Side-chain changes in a nanobody against a tail assembly chaperone protein

The target is a tail assembly chaperone protein, possibly just one domain of it: MREAKTITLQDGERKFTFSIKPMSALKAERWLIRAAFALGGGLSSLTKDADATEIVKALSSVDYDKVAPLWDELLSCCEIVQGGATIPVDADTLDGKIDYPTTVFLLKAAAVQANFGFFGKGGFSHFLSTMRGVLTS

The starting nanobody, numbered sequentially along the chain, is: QVQLVESGGGLVQAGGSLRLSCGASGTISRIYYMGWYRQASGKQRELVASIFLQTLINYADSVKGRFTISRDNAKNTVYLQMNSLKPEDTAVYYCKASLIDGDYFPTYWGQGTQVTVSS

Co-folded model of the target and the binder:
Amino acid sequence: MREAKTITLQDGERKFTFSIKPMSALKAERWLIRAAFALGGGLSSLTKDADATEIVKALSSVDYDKVAPLWDELLSCCEIVQGGATIPVDADTLDGKIDYPTTVFLLKAAAVQANFGFFGKGGFSHFLSTMRGVLTS
Amino acid sequence: QVQLVESGGGLVQAGGSLRLSCGASGTISRIYYMGWYRQASGKQRELVASIFLQTLINYADSVKGRFTISRDNAKNTVYLQMNSLKPEDTAVYYCKASLIDGDYFPTYWGQGTQVTVSS
């Protein structure tokens, strides 16, 4: 659960390997509450069967200024693994190394999956239930 | 358009095994999420197992250690190996896939395959 996960993403003709370490439980809870407020009414587009890619799509449909800090925090869980070294993921490293927006989309989805895909039974059901509870309180 | 076709369901005795397959038909760019869900009669549909890319795998607690999800990228197929089956595993099993298709990020569901586990 708290172990880093390794994924490989295709970026055009190049491949990049990422290591993703989940946030601490407290940071993840705070992230989830802030994401719920950013989504607001948009949360209704997600069913309890939603997967990581659907969550990223929903957040990407919200005003950028509301979600940009959430993406920054989520991506800070990631490092590029290159030649025996690691490079932190942030806007500068992505801008300098990654050519395709779909690669960034998939990295975000991988980070969501790594952080929240194991909450309770049923994948994201607890994640979504908590977000809805925050908005109705 | 993409269609997902599940196969491998059927009737099996408790303790037995089944292997479900979900193959994608049509022209497909890249499938990044595949998951198996199940719905028992009178119950809400629940996630059973999911795989994001090749490495981010999750299981429902009720199936951990008994079920294994795997993916064959060359065939655009996801499998669910179900071992040590119990009567409570009886359900319709659905495959779900999320993918990138040009500028679209569609999600598709299969029509389901019945798994029945007898005592």

All structures and binding outcomes here come from computation, and none has been measured.

The first candidate changes Ser50 to Asn and Asp103 to Gly, which is predicted to strengthen binding. In CDR2, Ser50 only grazes the target's Gln113, whereas the longer Asn hydrogen-bonds to it. Position 103, in CDR3, has no steady contact before or after. The new bond is a plausible contributor, though this pair cannot separate the two effects. Both changes go into the parent sequence, the best design so far.

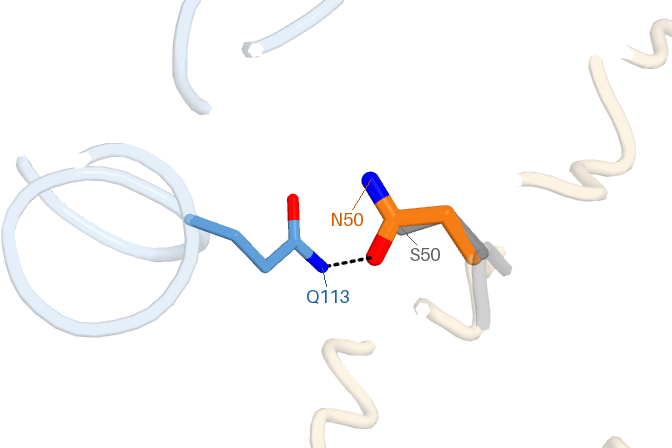
Ser50 to Asn beside the target's Gln113, with the old side chain gray, the new one orange and target residues blue. Each close-up shows one of several predicted models, with close polar atoms joined by dashes; the discussion ignores those that don't recur across predictions.

With Ser98 to Asp in CDR3, the nanobody is expected to bind more tightly. Ser only brushes the target's Asp51 and Thr53, while Asp packs against Thr53 and hydrogen-bonds to it. That apparently outweighs placing a negative charge near the target's Asp51 and Glu54. Asp98 is carried forward.

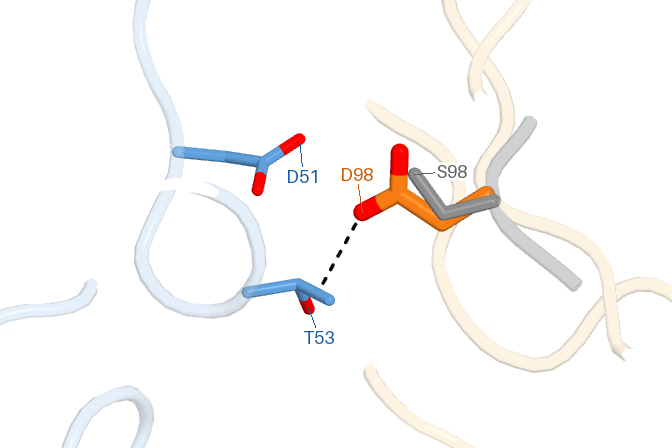
Ser98 to Asp, with the target's Asp51 and Thr53.

For the candidate combining Asp98 to Gly and Gly103 to Leu, predicted binding deteriorates sharply. Gly has no side chain to hold the target's Thr53, and Leu103, like the Gly before it, hardly reaches the target's Thr102. The binder's Thr107 also loses its hydrogen bond to the target's Lys57. Either change could be responsible, and neither is kept.

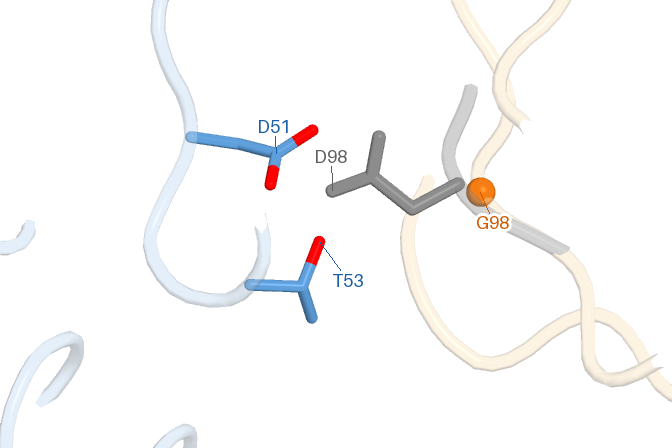
Asp98 to Gly, with the target's Asp51 and Thr53.

Taking Asn50 back to Ser leaves modelled binding far below that of the parent sequence. The hydrogen bond to the target's Gln113 goes, as does the binder's Asp98 packing against the target's Thr53. This isolates position 50 and shows that Asn matters in its own right, probably because Ser is too short to engage Gln113. Asn stays.

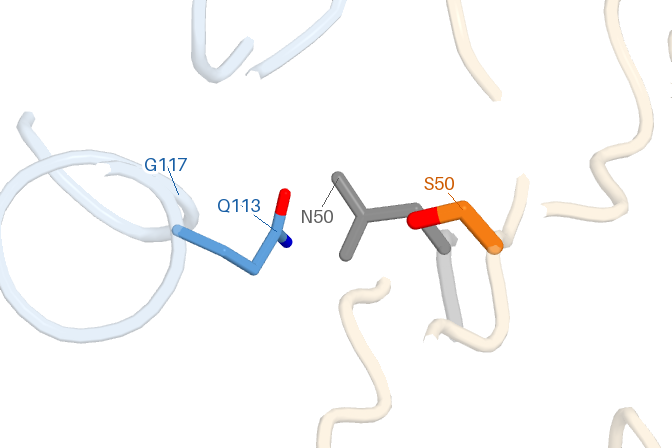
Asn50 to Ser, with the target's Gln113 and Gly117.

Changing Asp98 to Asn along with Thr107 to Ser is predicted to weaken binding. Neutral Asn removes the like-charge pairing and hydrogen-bonds to the target's Asp51, but gives up Thr53. Ser107, in CDR3, fails to keep the bond that Thr makes to the target's Lys57. Relieving the repulsion seems not to cover the combined losses, and the parent sequence stands.

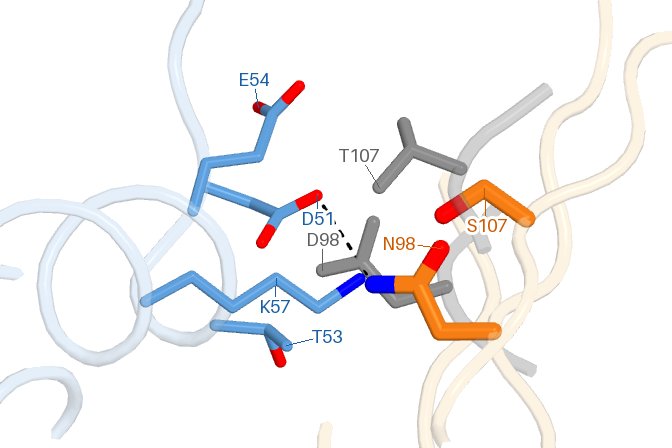
Asp98 to Asn and Thr107 to Ser, with the target's Asp51, Thr53, Glu54 and Lys57.

With Ile51 to Val in CDR2, the nanobody is expected to bind much more loosely. Ile makes only glancing contact with the target's Gln113 and Val has no steady contact, while the binder's Thr107 loses its bond to the target's Lys57. The direct contacts hardly explain so large a drop. Ile51 may support the loop from within, and it is retained.

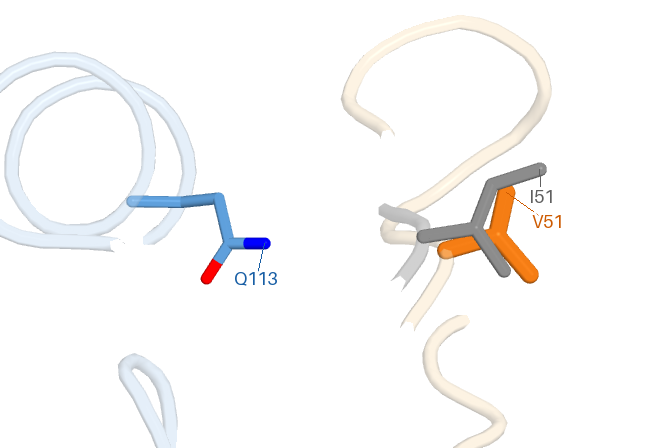
Ile51 to Val, with the target's Gln113.

For Tyr33 to Asn together with Ile51 to Phe, computed binding falls steeply. In CDR1, Asn33 trades ring packing against the target's Asp51 for a hydrogen bond to it. Phe51 finds no steady contact, and the binder's Leu56 loses its backbone bond to the target's Gln113. Losing the ring, disturbing position 51, or both could be the cause. The pair is dropped.

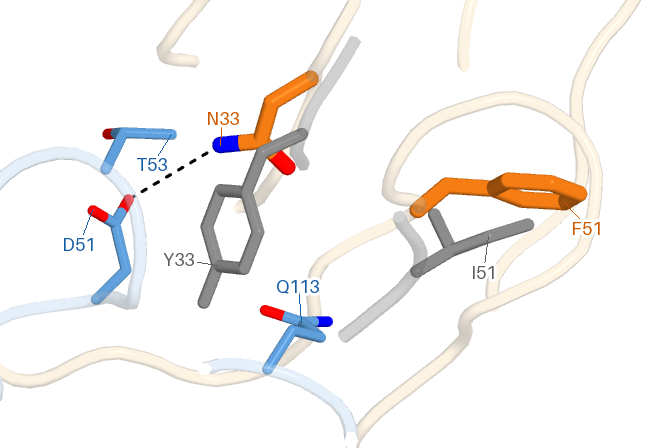
Tyr33 to Asn and Ile51 to Phe, with the target's Asp51, Thr53 and Gln113.

Thr107 to Gln gives poorer predicted binding than the parent sequence. The longer side chain rests against the target's Glu54 instead of hydrogen-bonding to Lys57, and the binder's Tyr37 and Lys96 lose their bonds to the backbone of the target's Asp49. Neither Gln nor Ser reproduces the Lys57 bond, suggesting that Thr's short, branched shape positions its hydroxyl well. Thr remains.

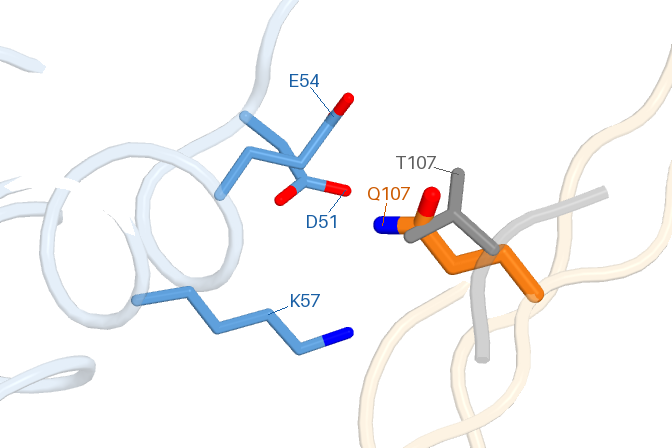
Thr107 to Gln, with the target's Asp51, Glu54 and Lys57.

Leu56 to Phe in CDR2 is predicted to weaken binding greatly. Leu nestles among the target's Lys5, Ile7, Ala110 and Gln113. Phe touches all of these plus Ala114, but the backbone bond to Gln113 disappears and the nanobody shifts, breaking the salt bridge from its framework Arg45 to the target's Asp49. The ring is probably too bulky for this spot, so Leu stays.

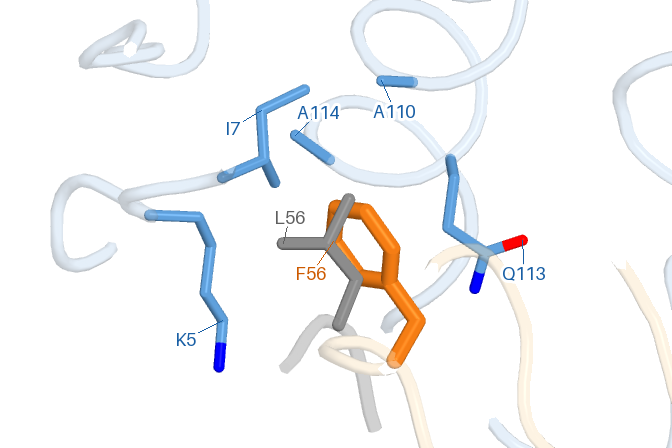
Leu56 to Phe, with the target's Lys5, Ile7, Ala110, Gln113 and Ala114.

With Gly103 to Leu alone, the nanobody is expected to bind far less tightly. Gly just skims the target's Thr102 and Leu has no steady contact, so the contacts offer little explanation. CDR3 may need a backbone shape that Gly adopts easily. The result also means the earlier double change cannot be blamed on Gly98 alone. Gly103 is kept.

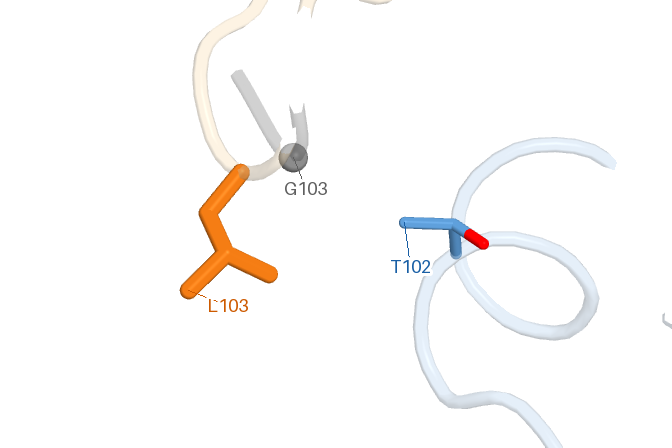
Gly103 to Leu, with the target's Thr102.

For the Tyr33 to Phe candidate, binding probably improves. Without the hydroxyl, the ring still packs against the target's Asp51 and now also meets Thr53, perhaps because it can settle closer. The binder's Phe52 gains contact with the target's Ile7. In the framework, Tyr37 moves its hydrogen bond from the target's Asp49 backbone to Asp51, and Arg45 loses its salt bridge to Asp49. Phe33 joins the parent sequence.

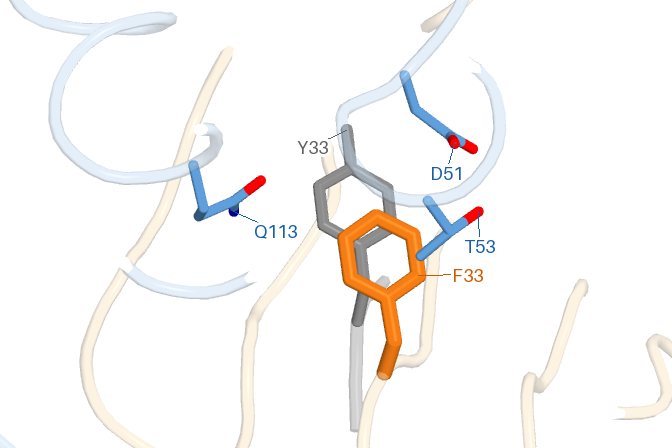
Tyr33 to Phe, with the target's Asp51, Thr53 and Gln113.

Leu56 to Arg puts predicted binding far behind the parent sequence. Leu's contacts with the target's Lys5, Ile7, Ala110 and Gln113 give way to a complex that cannot be modelled reliably. A long, positive side chain is presumably a poor match for a largely nonpolar patch bordered by a lysine. As with Phe, the result points to a compact aliphatic residue here, and Leu is retained.

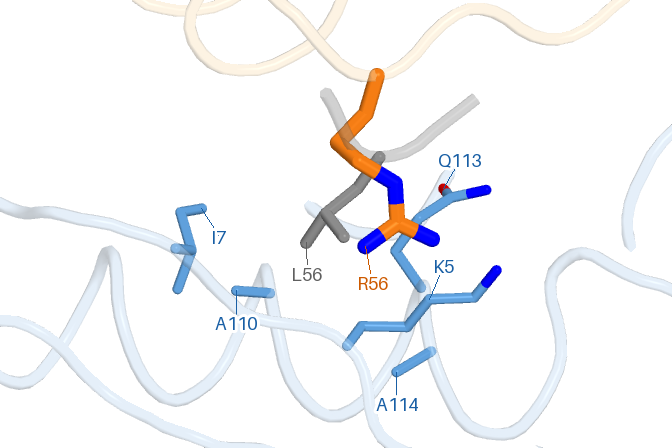
Leu56 to Arg, with the target's Lys5, Ile7, Ala110, Gln113 and Ala114.

Changing Ile51 to Pro and Phe52 to Leu is predicted to weaken binding severely, and no dependable binding geometry emerges. In the parent sequence, Ile51 hardly meets the target, while Phe52 spans its Ile7, Leu106, Ala109, Ala110 and Gln113. Leu may cover too little of that surface, and Pro may distort the CDR2 backbone. Their effects cannot be separated, and both are discarded.

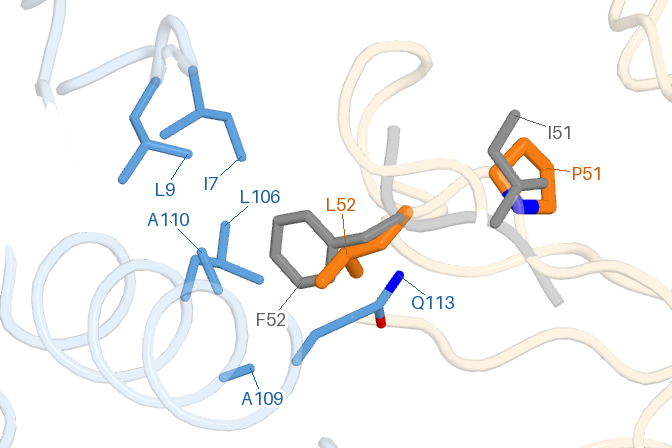
Ile51 to Pro and Phe52 to Leu, with the target's Ile7, Leu9, Leu106, Ala109, Ala110 and Gln113.

With Asn50 to Gln and Thr55 to Ala, the nanobody is expected to bind much more weakly. Gln still hydrogen-bonds to the target's Gln113, and position 55 in CDR2 only brushes the target's Thr6 either way. The binder's Phe33, however, loses contact with the target's Thr53. Gln's extra length might alter how the nanobody sits, but Ala55 could also be at fault. Neither is carried forward.

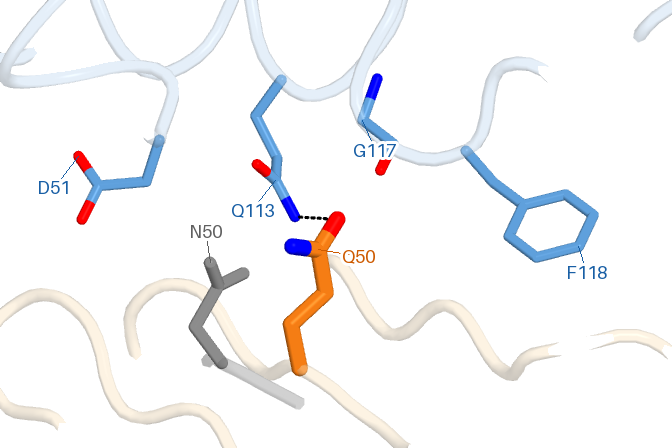
Asn50 to Gln, with the target's Asp51, Gln113, Gly117 and Phe118.

For Leu53 to Gln in CDR2, computed binding deteriorates. Gln keeps Leu's contact with the target's Ile7, adds Leu9 and hydrogen-bonds to the Thr8 backbone. Meanwhile the binder's Tyr32 loses the target's Phe105, and the binder's Asn58 loses a bond to the target's Gln113. The local gains seem not to repay those losses and the cost of putting an amide against nonpolar residues. Leu stays.

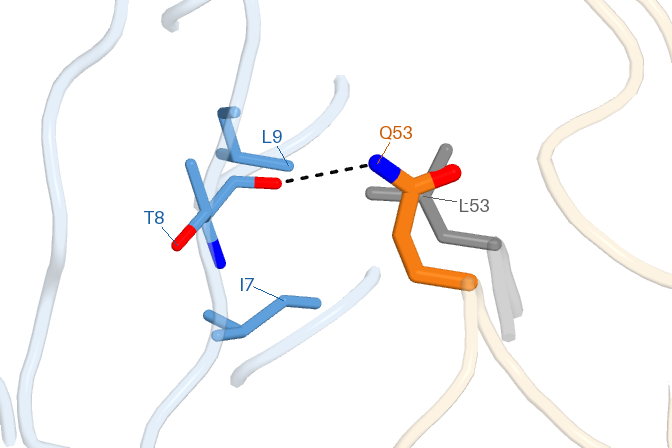
Leu53 to Gln, with the target's Ile7, Thr8 and Leu9.

The best design overall carries Tyr33 to Phe, Ser50 to Asn, Ser98 to Asp and Asp103 to Gly. It has a confidently modelled interface and is predicted to bind far better than the starting nanobody: QVQLVESGGGLVQAGGSLRLSCGASGTISRIYFMGWYRQASGKQRELVANIFLQTLINYADSVKGRFTISRDNAKNTVYLQMNSLKPEDTAVYYCKADLIDGGYFPTYWGQGTQVTVSS

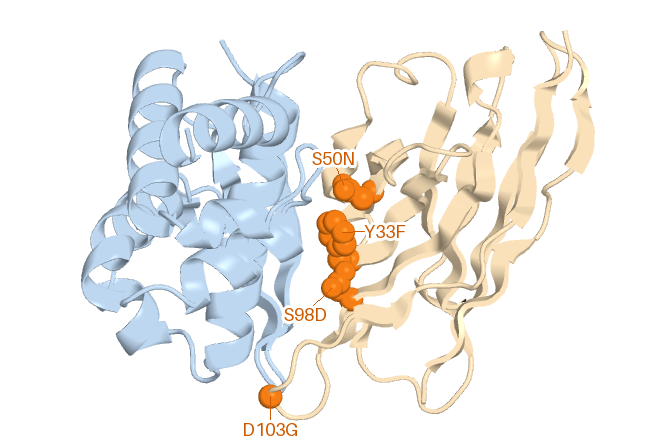
The whole final complex, with the target pale blue, the binder pale orange and the side chains that differ from the start as orange spheres.

Against this target, the predictions favor nonpolar CDR2 side chains over its Ile7, Leu106, Ala109 and Ala110, supplied by the binder's Phe52, Leu53 and Leu56. Next to them, the binder's Asn50, Asn58 and Leu56 backbone hydrogen-bond to the target's Gln113. The binder's Tyr32, Ile100 and Phe105 extend the packing across the target's Thr102, Phe105 and Leu106.

On the more polar patch, the predictions favor a plain aromatic ring at binder position 33, against the target's Asp51 and Thr53, and Asp at 98, which in the final model packs against Thr53 and forms a salt bridge with Lys57. The binder's Lys96 pairs with the target's Asp51, and its Thr107 hydrogen-bonds to the target's Lys57.

The changes to avoid in the binder, going by these predictions, are extra bulk or positive charge at 56, Gln at 53 or 107, Ser at 50, and replacing Ile51 or Gly103, both of which matter despite having almost no contact with the target.